Substitutions in a minibinder against a conserved Sulfolobaceae protein

The target is a conserved protein from the archaeal family Sulfolobaceae, or possibly one domain of it.

Target sequence: MSLIDIMWKLVNYSIPLANDDFETYLTKDGTITEEGLNLWKDAIKAIREAYSKIDKGDKQSSFKLLSQALEKLNSIKSNKPLPPDAKVRFEEVKNNVSKAIELLKS

The site is mostly helical. Target residues Trp8, Tyr13 and Pro16 offer surfaces for packing, among the polar Lys9 and Asn12 and the acidic Asp5, Asp20 and Glu23. The binder, an 84-residue minibinder, faces them with helices 1 and 4 and its C-terminal residue.

Starting design: MTEKERKINRELDTLLNWAEELERSEFIRDEESQRKIRAGKEYFEEGKRILREDPEGIEEFRSERYNRQARILREALEELFERF

Predicted starting complex, target first:
């Protein structure tokens, strides 16, 4: 799976599905704080920006953006265990970001 | 626009993006699959129109047909990902 394929799936599939969890119920029931939601929003903005940079061949900027995004995602704390489906979707986002970072190191 | 309407709008944007990608797919070319993708696209485009012009109609729009059309697109995308 190429870098551009991972980024397409991340931006157009993984993130939209996980974002519905964050926008709909994780913050409303207190599972994720407002700070956690802001970290999520900042991370997905950085990932979308990295996708644009990759499309233009700017690997250095995209590596920085994805690294910052992963750091933000890893900083999101929950007050309760994530529902199983939300956890799977959130972990998929983090895993795909990690895979993209590894490909950029090559 | 209410919070519920914003949520539905985000879902429709996602589903329409999926339909457009699936229409362009090199891997899912059979006529029956493409007919189902186009039917879903047209259905979700109607949802966007309802949100713009008559947002009170959006609750009826979120029906079993909505769920079925969304499932068709999601399953087609998952098939596409196996080909990546």
């Amino acid at each position: 799976m190429s870098l551009i394929d991972i980024m397409w799936k991340l931006v157009n599939y993984s993130i939209p599905l996980a974002n519905d969890d964050f926008e709909t119920y994780l913050t409303k029931d207190g599972t994720i704080t407002e700070e956690g939601l802001n970290l999520w929003k900042d991370a997905i903005k950085a990932i979308r920006e990295a996708y644009s940079k990759i499309d233009k061949g700017d690997k250095q900027s995209s590596f920085k953006l994805l690294s910052q995004a992963l750091e933000k995602l890893n900083s999101i704390k929950s007050n309760k265990p994530l529902p199983p489906d939300a956890k799977v979707r959130f972990e998929e986002v983090k895993n795909n970001v990690s895979k993209a970072i590894e490909l950029l190191k090559s | 626009m209410t919070e519920k309407e914003r949520k539905i709008n985000r879902e429709l944007d996602t589903l329409l993006n999926w339909a457009e990608e699936l229409e362009r797919s090199e891997f899912i070319r059979d006529e029956e699959s493409q007919r189902k993708i186009r039917a879903g696209k047209e259905y979700f485009e109607e949802g966007k129109r309802i949100l713009r012009e008559d947002p009170e109609g959006i609750e009826e729009f979120r029906s079993e047909r909505y769920n079925r059309q969304a499932r068709i697109l999601r399953e087609a995308l998952e098939e596409l990902f196996e080909r990546f």

All structures and binding effects described here are computed, not measured. Each variant is compared with its parent, the best design up to that point.

1. With F81I, predicted binding to the target drops sharply. In the parent, Phe81 on binder helix 4 lies against target Trp8, Lys9 and Tyr13; with isoleucine there, the binder cannot be placed reliably on the target. A short, branched side chain probably cannot reproduce the broad contact of the ring.

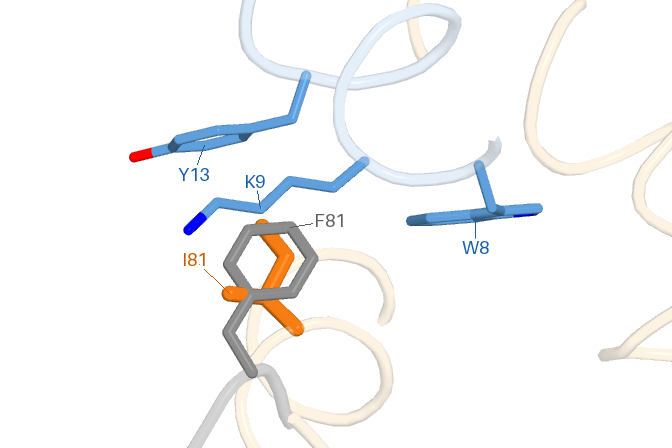
F81I beside target Trp8, Lys9 and Tyr13, with the old side chain in gray, the new one in orange and target residues in blue. The close-ups each come from a single predicted structure, whose polar contacts are dashed; only those that persist from model to model count as bonds in the text.

2. If N17D is introduced, the prediction is a severe impairment of binding. Asn17 on binder helix 1 hydrogen-bonds to target Asn12, whereas the variant has no well-defined bound arrangement. Aspartate is similar in size but is charged and lacks the amide's hydrogen-bond donor, and either difference could be responsible.

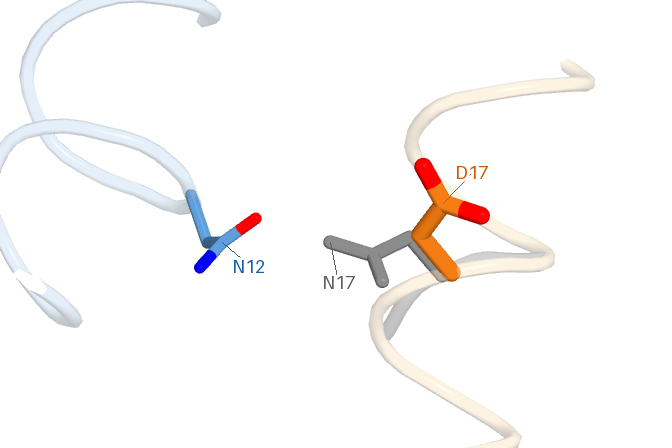
N17D laid onto the parent's pose, with target Asn12.

3. E78N makes modelled binding much weaker. Glu78 on binder helix 4 forms a hydrogen bond with target Tyr13, and no convincing complex emerges once it is replaced. Asparagine, shorter and uncharged, may be unable to reach and hold the tyrosine.

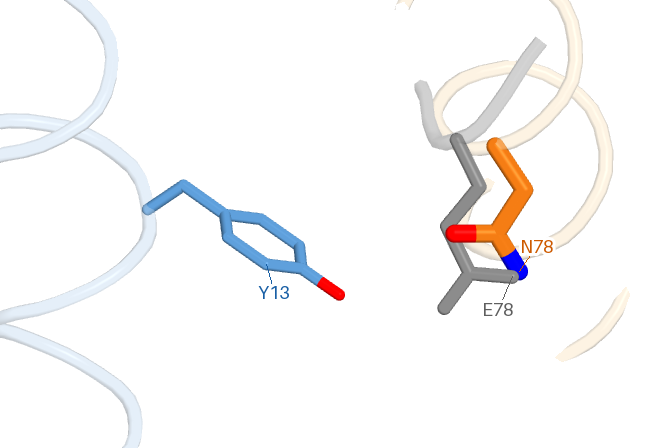
E78N superimposed on the parent's pose, with target Tyr13.

4. Predicted binding after E21R is far better than that of the parent. At this position on binder helix 1, both side chains rest against target Trp8, and in the variant binder Glu78 also packs against target Tyr13. Arginine plausibly suits this spot because its flat, positive guanidinium group pairs well with aromatic rings and complements the nearby target Asp5. E21R is carried forward.

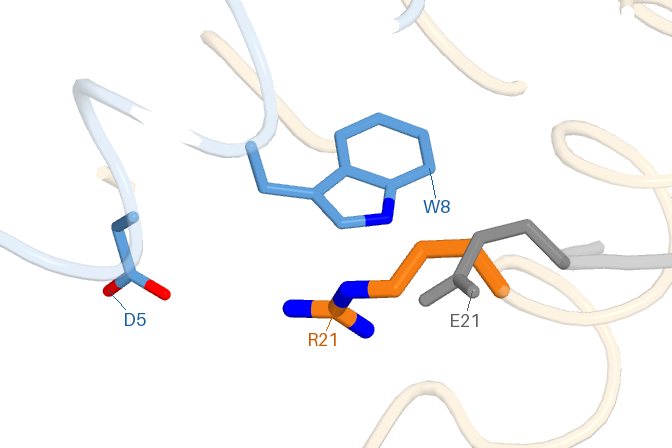
E21R with target Asp5 and Trp8.

5. For E11R, the computed effect on binding is about neutral. Glu11 on binder helix 1 has no persistent target contact in the parent, while Arg11 forms a salt bridge with target Asp20. Binder Arg21 also gains one with target Asp5, but binder Glu78 loses its packing against target Tyr13. These changes may offset each other, or the exposed ion pairs may be worth little in water. The parent keeps Glu11.

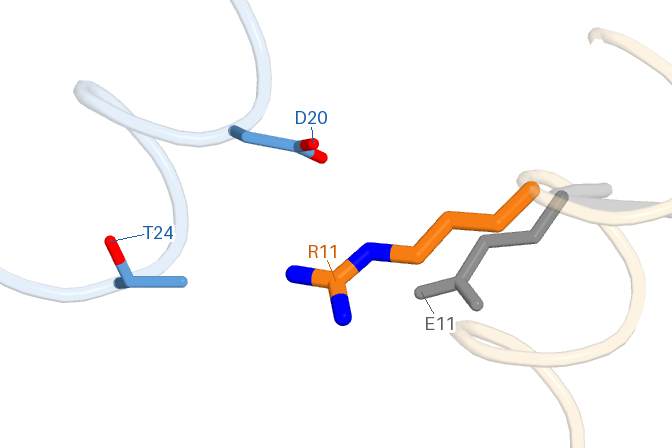
E11R with target Asp20 and Thr24.

6. Modelling suggests that, upon L77I, the binder gains affinity for the target. Leucine and isoleucine at this helix 4 position both contact target Trp8 and Tyr13, and binder Arg21 now forms a salt bridge with target Asp5. That bridge also appears with E11R, without a net benefit, so a better fit of isoleucine against the rings may contribute. The parent becomes E21R+L77I.

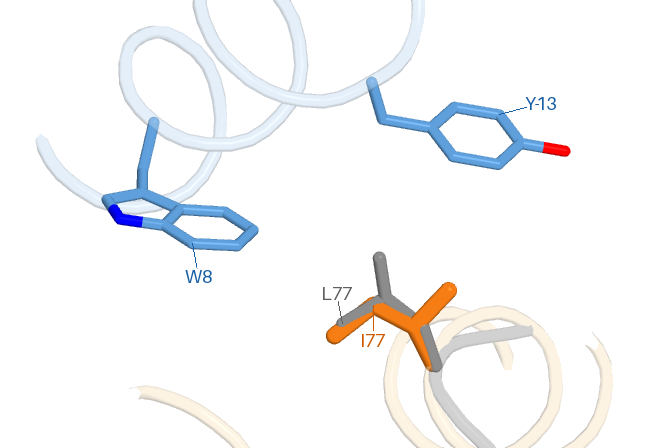
L77I with target Trp8 and Tyr13.

7. With W18I, predicted binding falls steeply. Trp18 on binder helix 1 hydrogen-bonds to the backbone of target Asn12 and lies against target Tyr13. Isoleucine has no side-chain donor and only grazes target Trp8 and Tyr13. Elsewhere, binder Asn17 gains packing with target Asn12, and binder Phe84 loses contact with target Asp5. The indole appears valuable for supplying both bulk and a hydrogen bond.

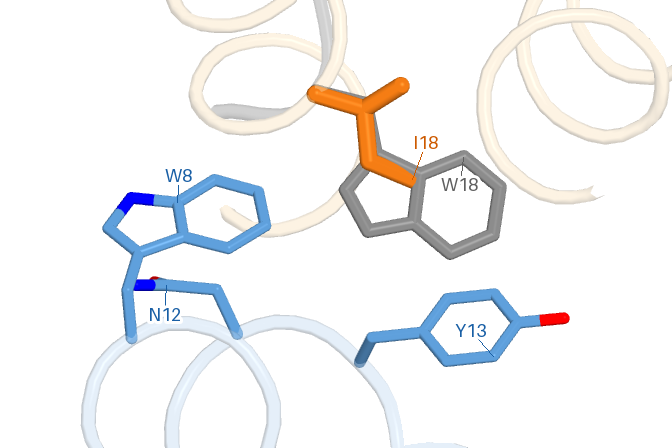
W18I with target Trp8, Asn12 and Tyr13.

8. If F81K is introduced, binding is expected to suffer greatly. The binder gives up the ring that meets target Trp8, Lys9 and Tyr13, and its position on the target becomes uncertain. Lysine offers no flat face and would bring a positive charge close to target Lys9, which may compound the loss.

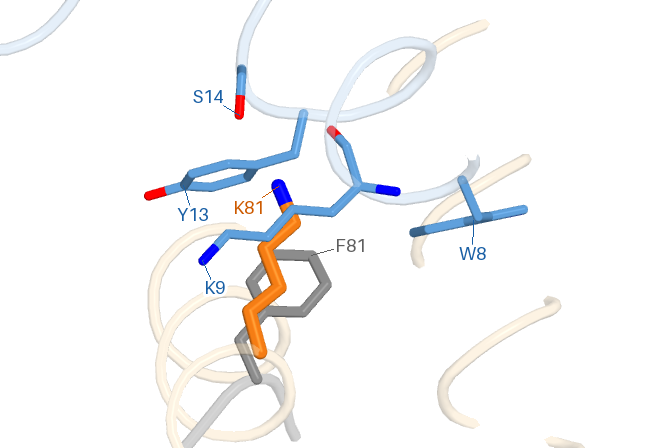
F81K laid onto the parent's pose, with target Trp8, Lys9, Tyr13 and Ser14.

9. R21F makes computed binding much weaker. Binder Phe21 still contacts target Trp8, but it cannot keep the salt bridge between Arg21 and target Asp5. Glutamate, arginine and phenylalanine all touch this tryptophan, so the advantage of arginine likely comes from its positive charge.

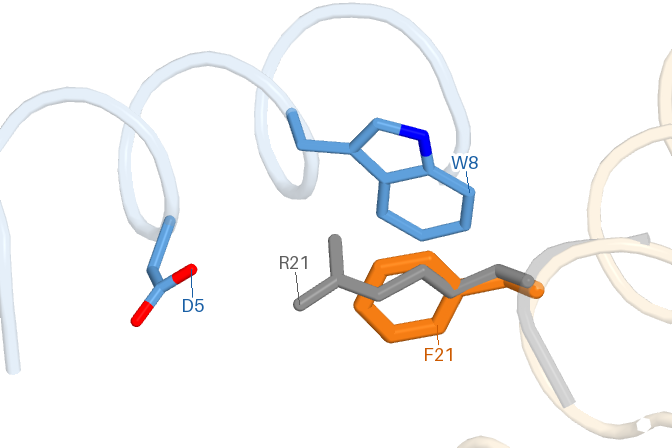
R21F with target Asp5 and Trp8.

10. Predicted binding after F81D is far worse than that of the parent. No dependable complex is obtained once aspartate replaces the binder's ring beside target Trp8, Lys9 and Tyr13. A small carboxylate is costly to remove from water, and any attraction to the target lysine apparently cannot make up for the lost packing.

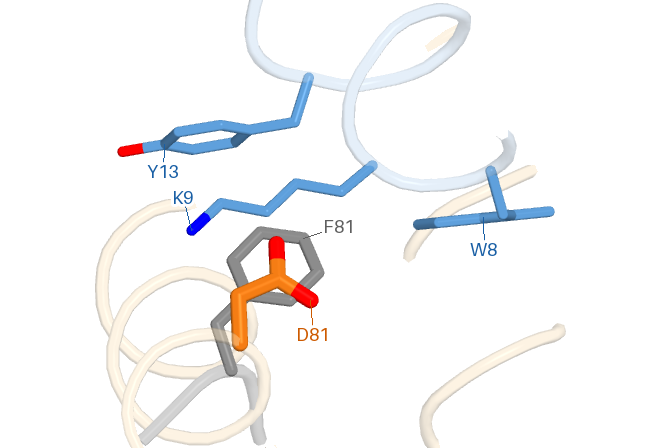
F81D superimposed on the parent's pose, with target Trp8, Lys9 and Tyr13.

11. For F84L, the computed effect on binding is favorable. This residue ends the binder in a loop, and it touches target Met1 and Asp5 both before and after the substitution. The smaller leucine may settle more easily there, but the contacts alone do not explain the gain. The parent becomes E21R+L77I+F84L.

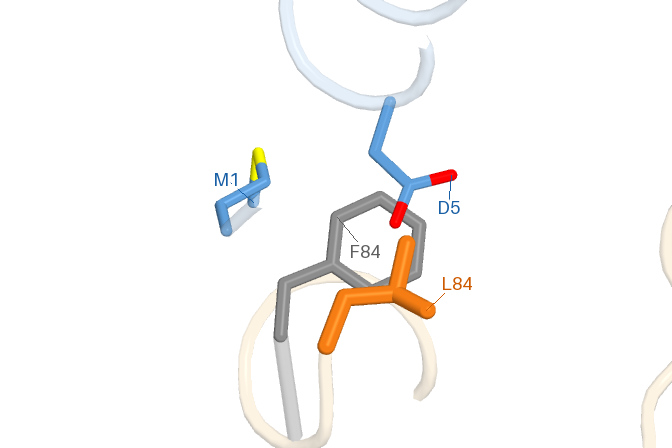
F84L with target Met1 and Asp5.

12. Modelling suggests that, upon T14Y, the binder loses much of its affinity. Thr14 on binder helix 1 sits against target Pro16, whereas the tyrosine variant finds no clear placement. The helices probably approach too closely here to admit a large ring.

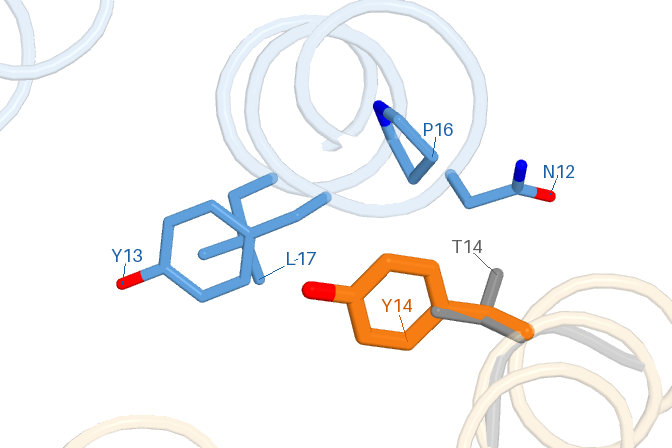
T14Y laid onto the parent's pose, with target Asn12, Tyr13, Pro16 and Leu17.

13. With W18L, predicted binding drops sharply. Leucine cannot make the hydrogen bond from binder Trp18 to the backbone of target Asn12, and it offers less surface to target Tyr13; the bound arrangement is left unresolved. Together with W18I, this suggests that hydrophobic character alone is insufficient at position 18.

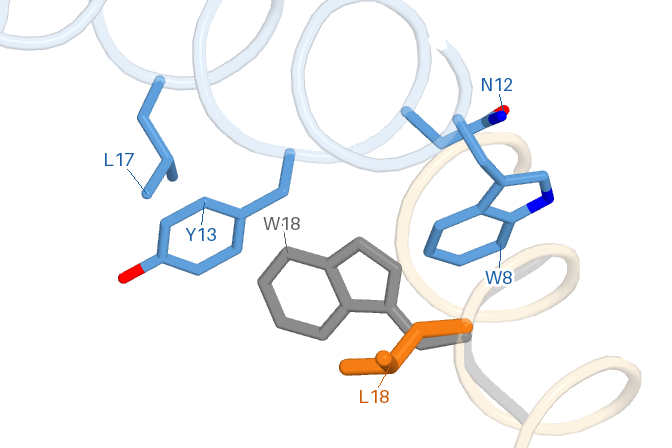
W18L superimposed on the parent's pose, with target Trp8, Asn12, Tyr13 and Leu17.

14. If F81D is introduced into the present parent, which carries Leu84, the prediction is again severe impairment. Without its ring against target Trp8, Lys9 and Tyr13, the binder once more lacks a reliable placement. The nearby F84L substitution evidently does not make aspartate tolerable.

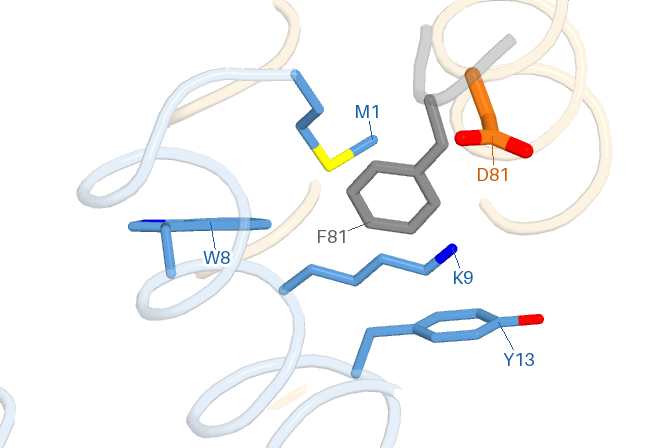
F81D laid onto the parent's pose, with target Met1, Trp8, Lys9 and Tyr13.

15. F81V makes modelled binding weaker. Binder Val81 keeps contact with target Lys9 and Tyr13 but no longer reaches Trp8. The salt bridge from binder Lys7 to target Asp20 and the hydrogen bond from binder Glu78 to target Tyr13 also disappear. Valine seems to replace only part of the ring's surface. The contacts do not show why the penalty is milder than for F81I, which has a different parent.

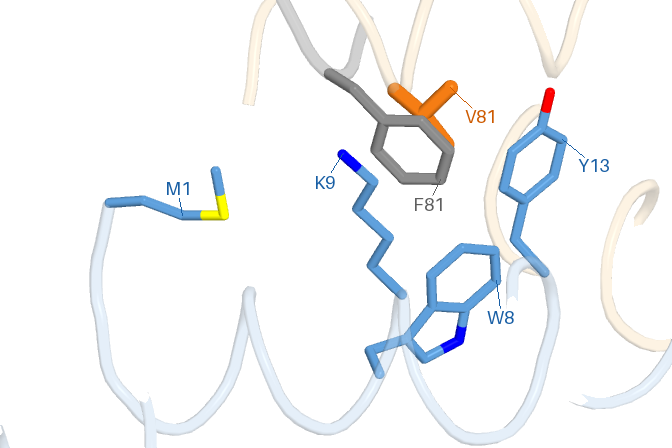
F81V with target Met1, Trp8, Lys9 and Tyr13.

16. Predicted binding after F27Y is roughly on par with that of the parent. Position 27 lies in a binder loop, where neither ring makes lasting contact with the target, so the added hydroxyl presumably has little to act on. The parent keeps Phe27.

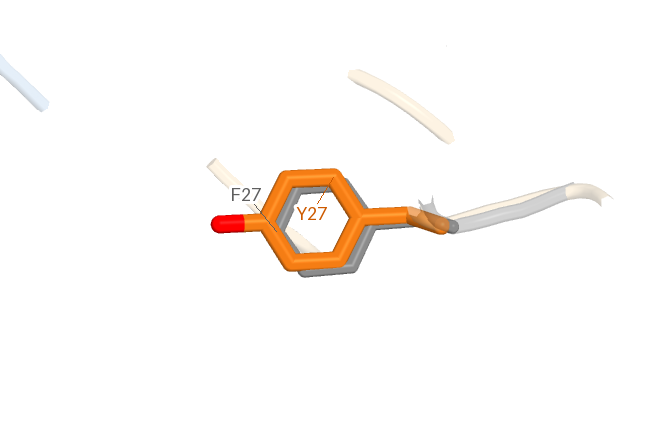
F27Y, with no target residue near enough to be drawn.

The best design of the series is E21R+L77I+F84L. Its interface is modelled with confidence, and its predicted binding is far better than that of the starting design.

Final design: MTEKERKINRELDTLLNWAERLERSEFIRDEESQRKIRAGKEYFEEGKRILREDPEGIEEFRSERYNRQARILREAIEELFERL

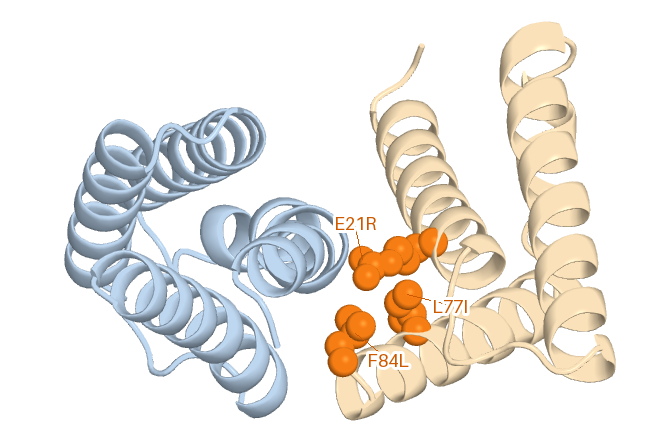
The whole final complex, with the target in pale blue, the binder in pale orange and the side chains that differ from the start as orange spheres.

The predictions favor a binder that surrounds target Trp8 and Tyr13 with well-fitted side chains. On binder helix 4, this means the aromatic Phe81 and, at position 77, isoleucine in preference to leucine. On binder helix 1, it means Trp18, which combines packing with a hydrogen bond to the target backbone, and the positive Arg21, which meets both target Trp8 and Asp5. Hydrogen bonds from binder Asn17 to target Asn12 and from binder Glu78 to target Tyr13 accompany this core. Toward its edges, the compact binder Thr14 suits target Pro16, and leucine is preferred to phenylalanine at binder position 84.

The same predictions argue against aliphatic or charged replacements for binder Phe81, aliphatic ones for Trp18, and glutamate or phenylalanine at position 21. They also disfavor a bulky ring at position 14 and even the modest polar substitutions N17D and E78N. An extra salt bridge from binder position 11, or a hydroxyl at position 27 away from the site, brings no clear computed benefit.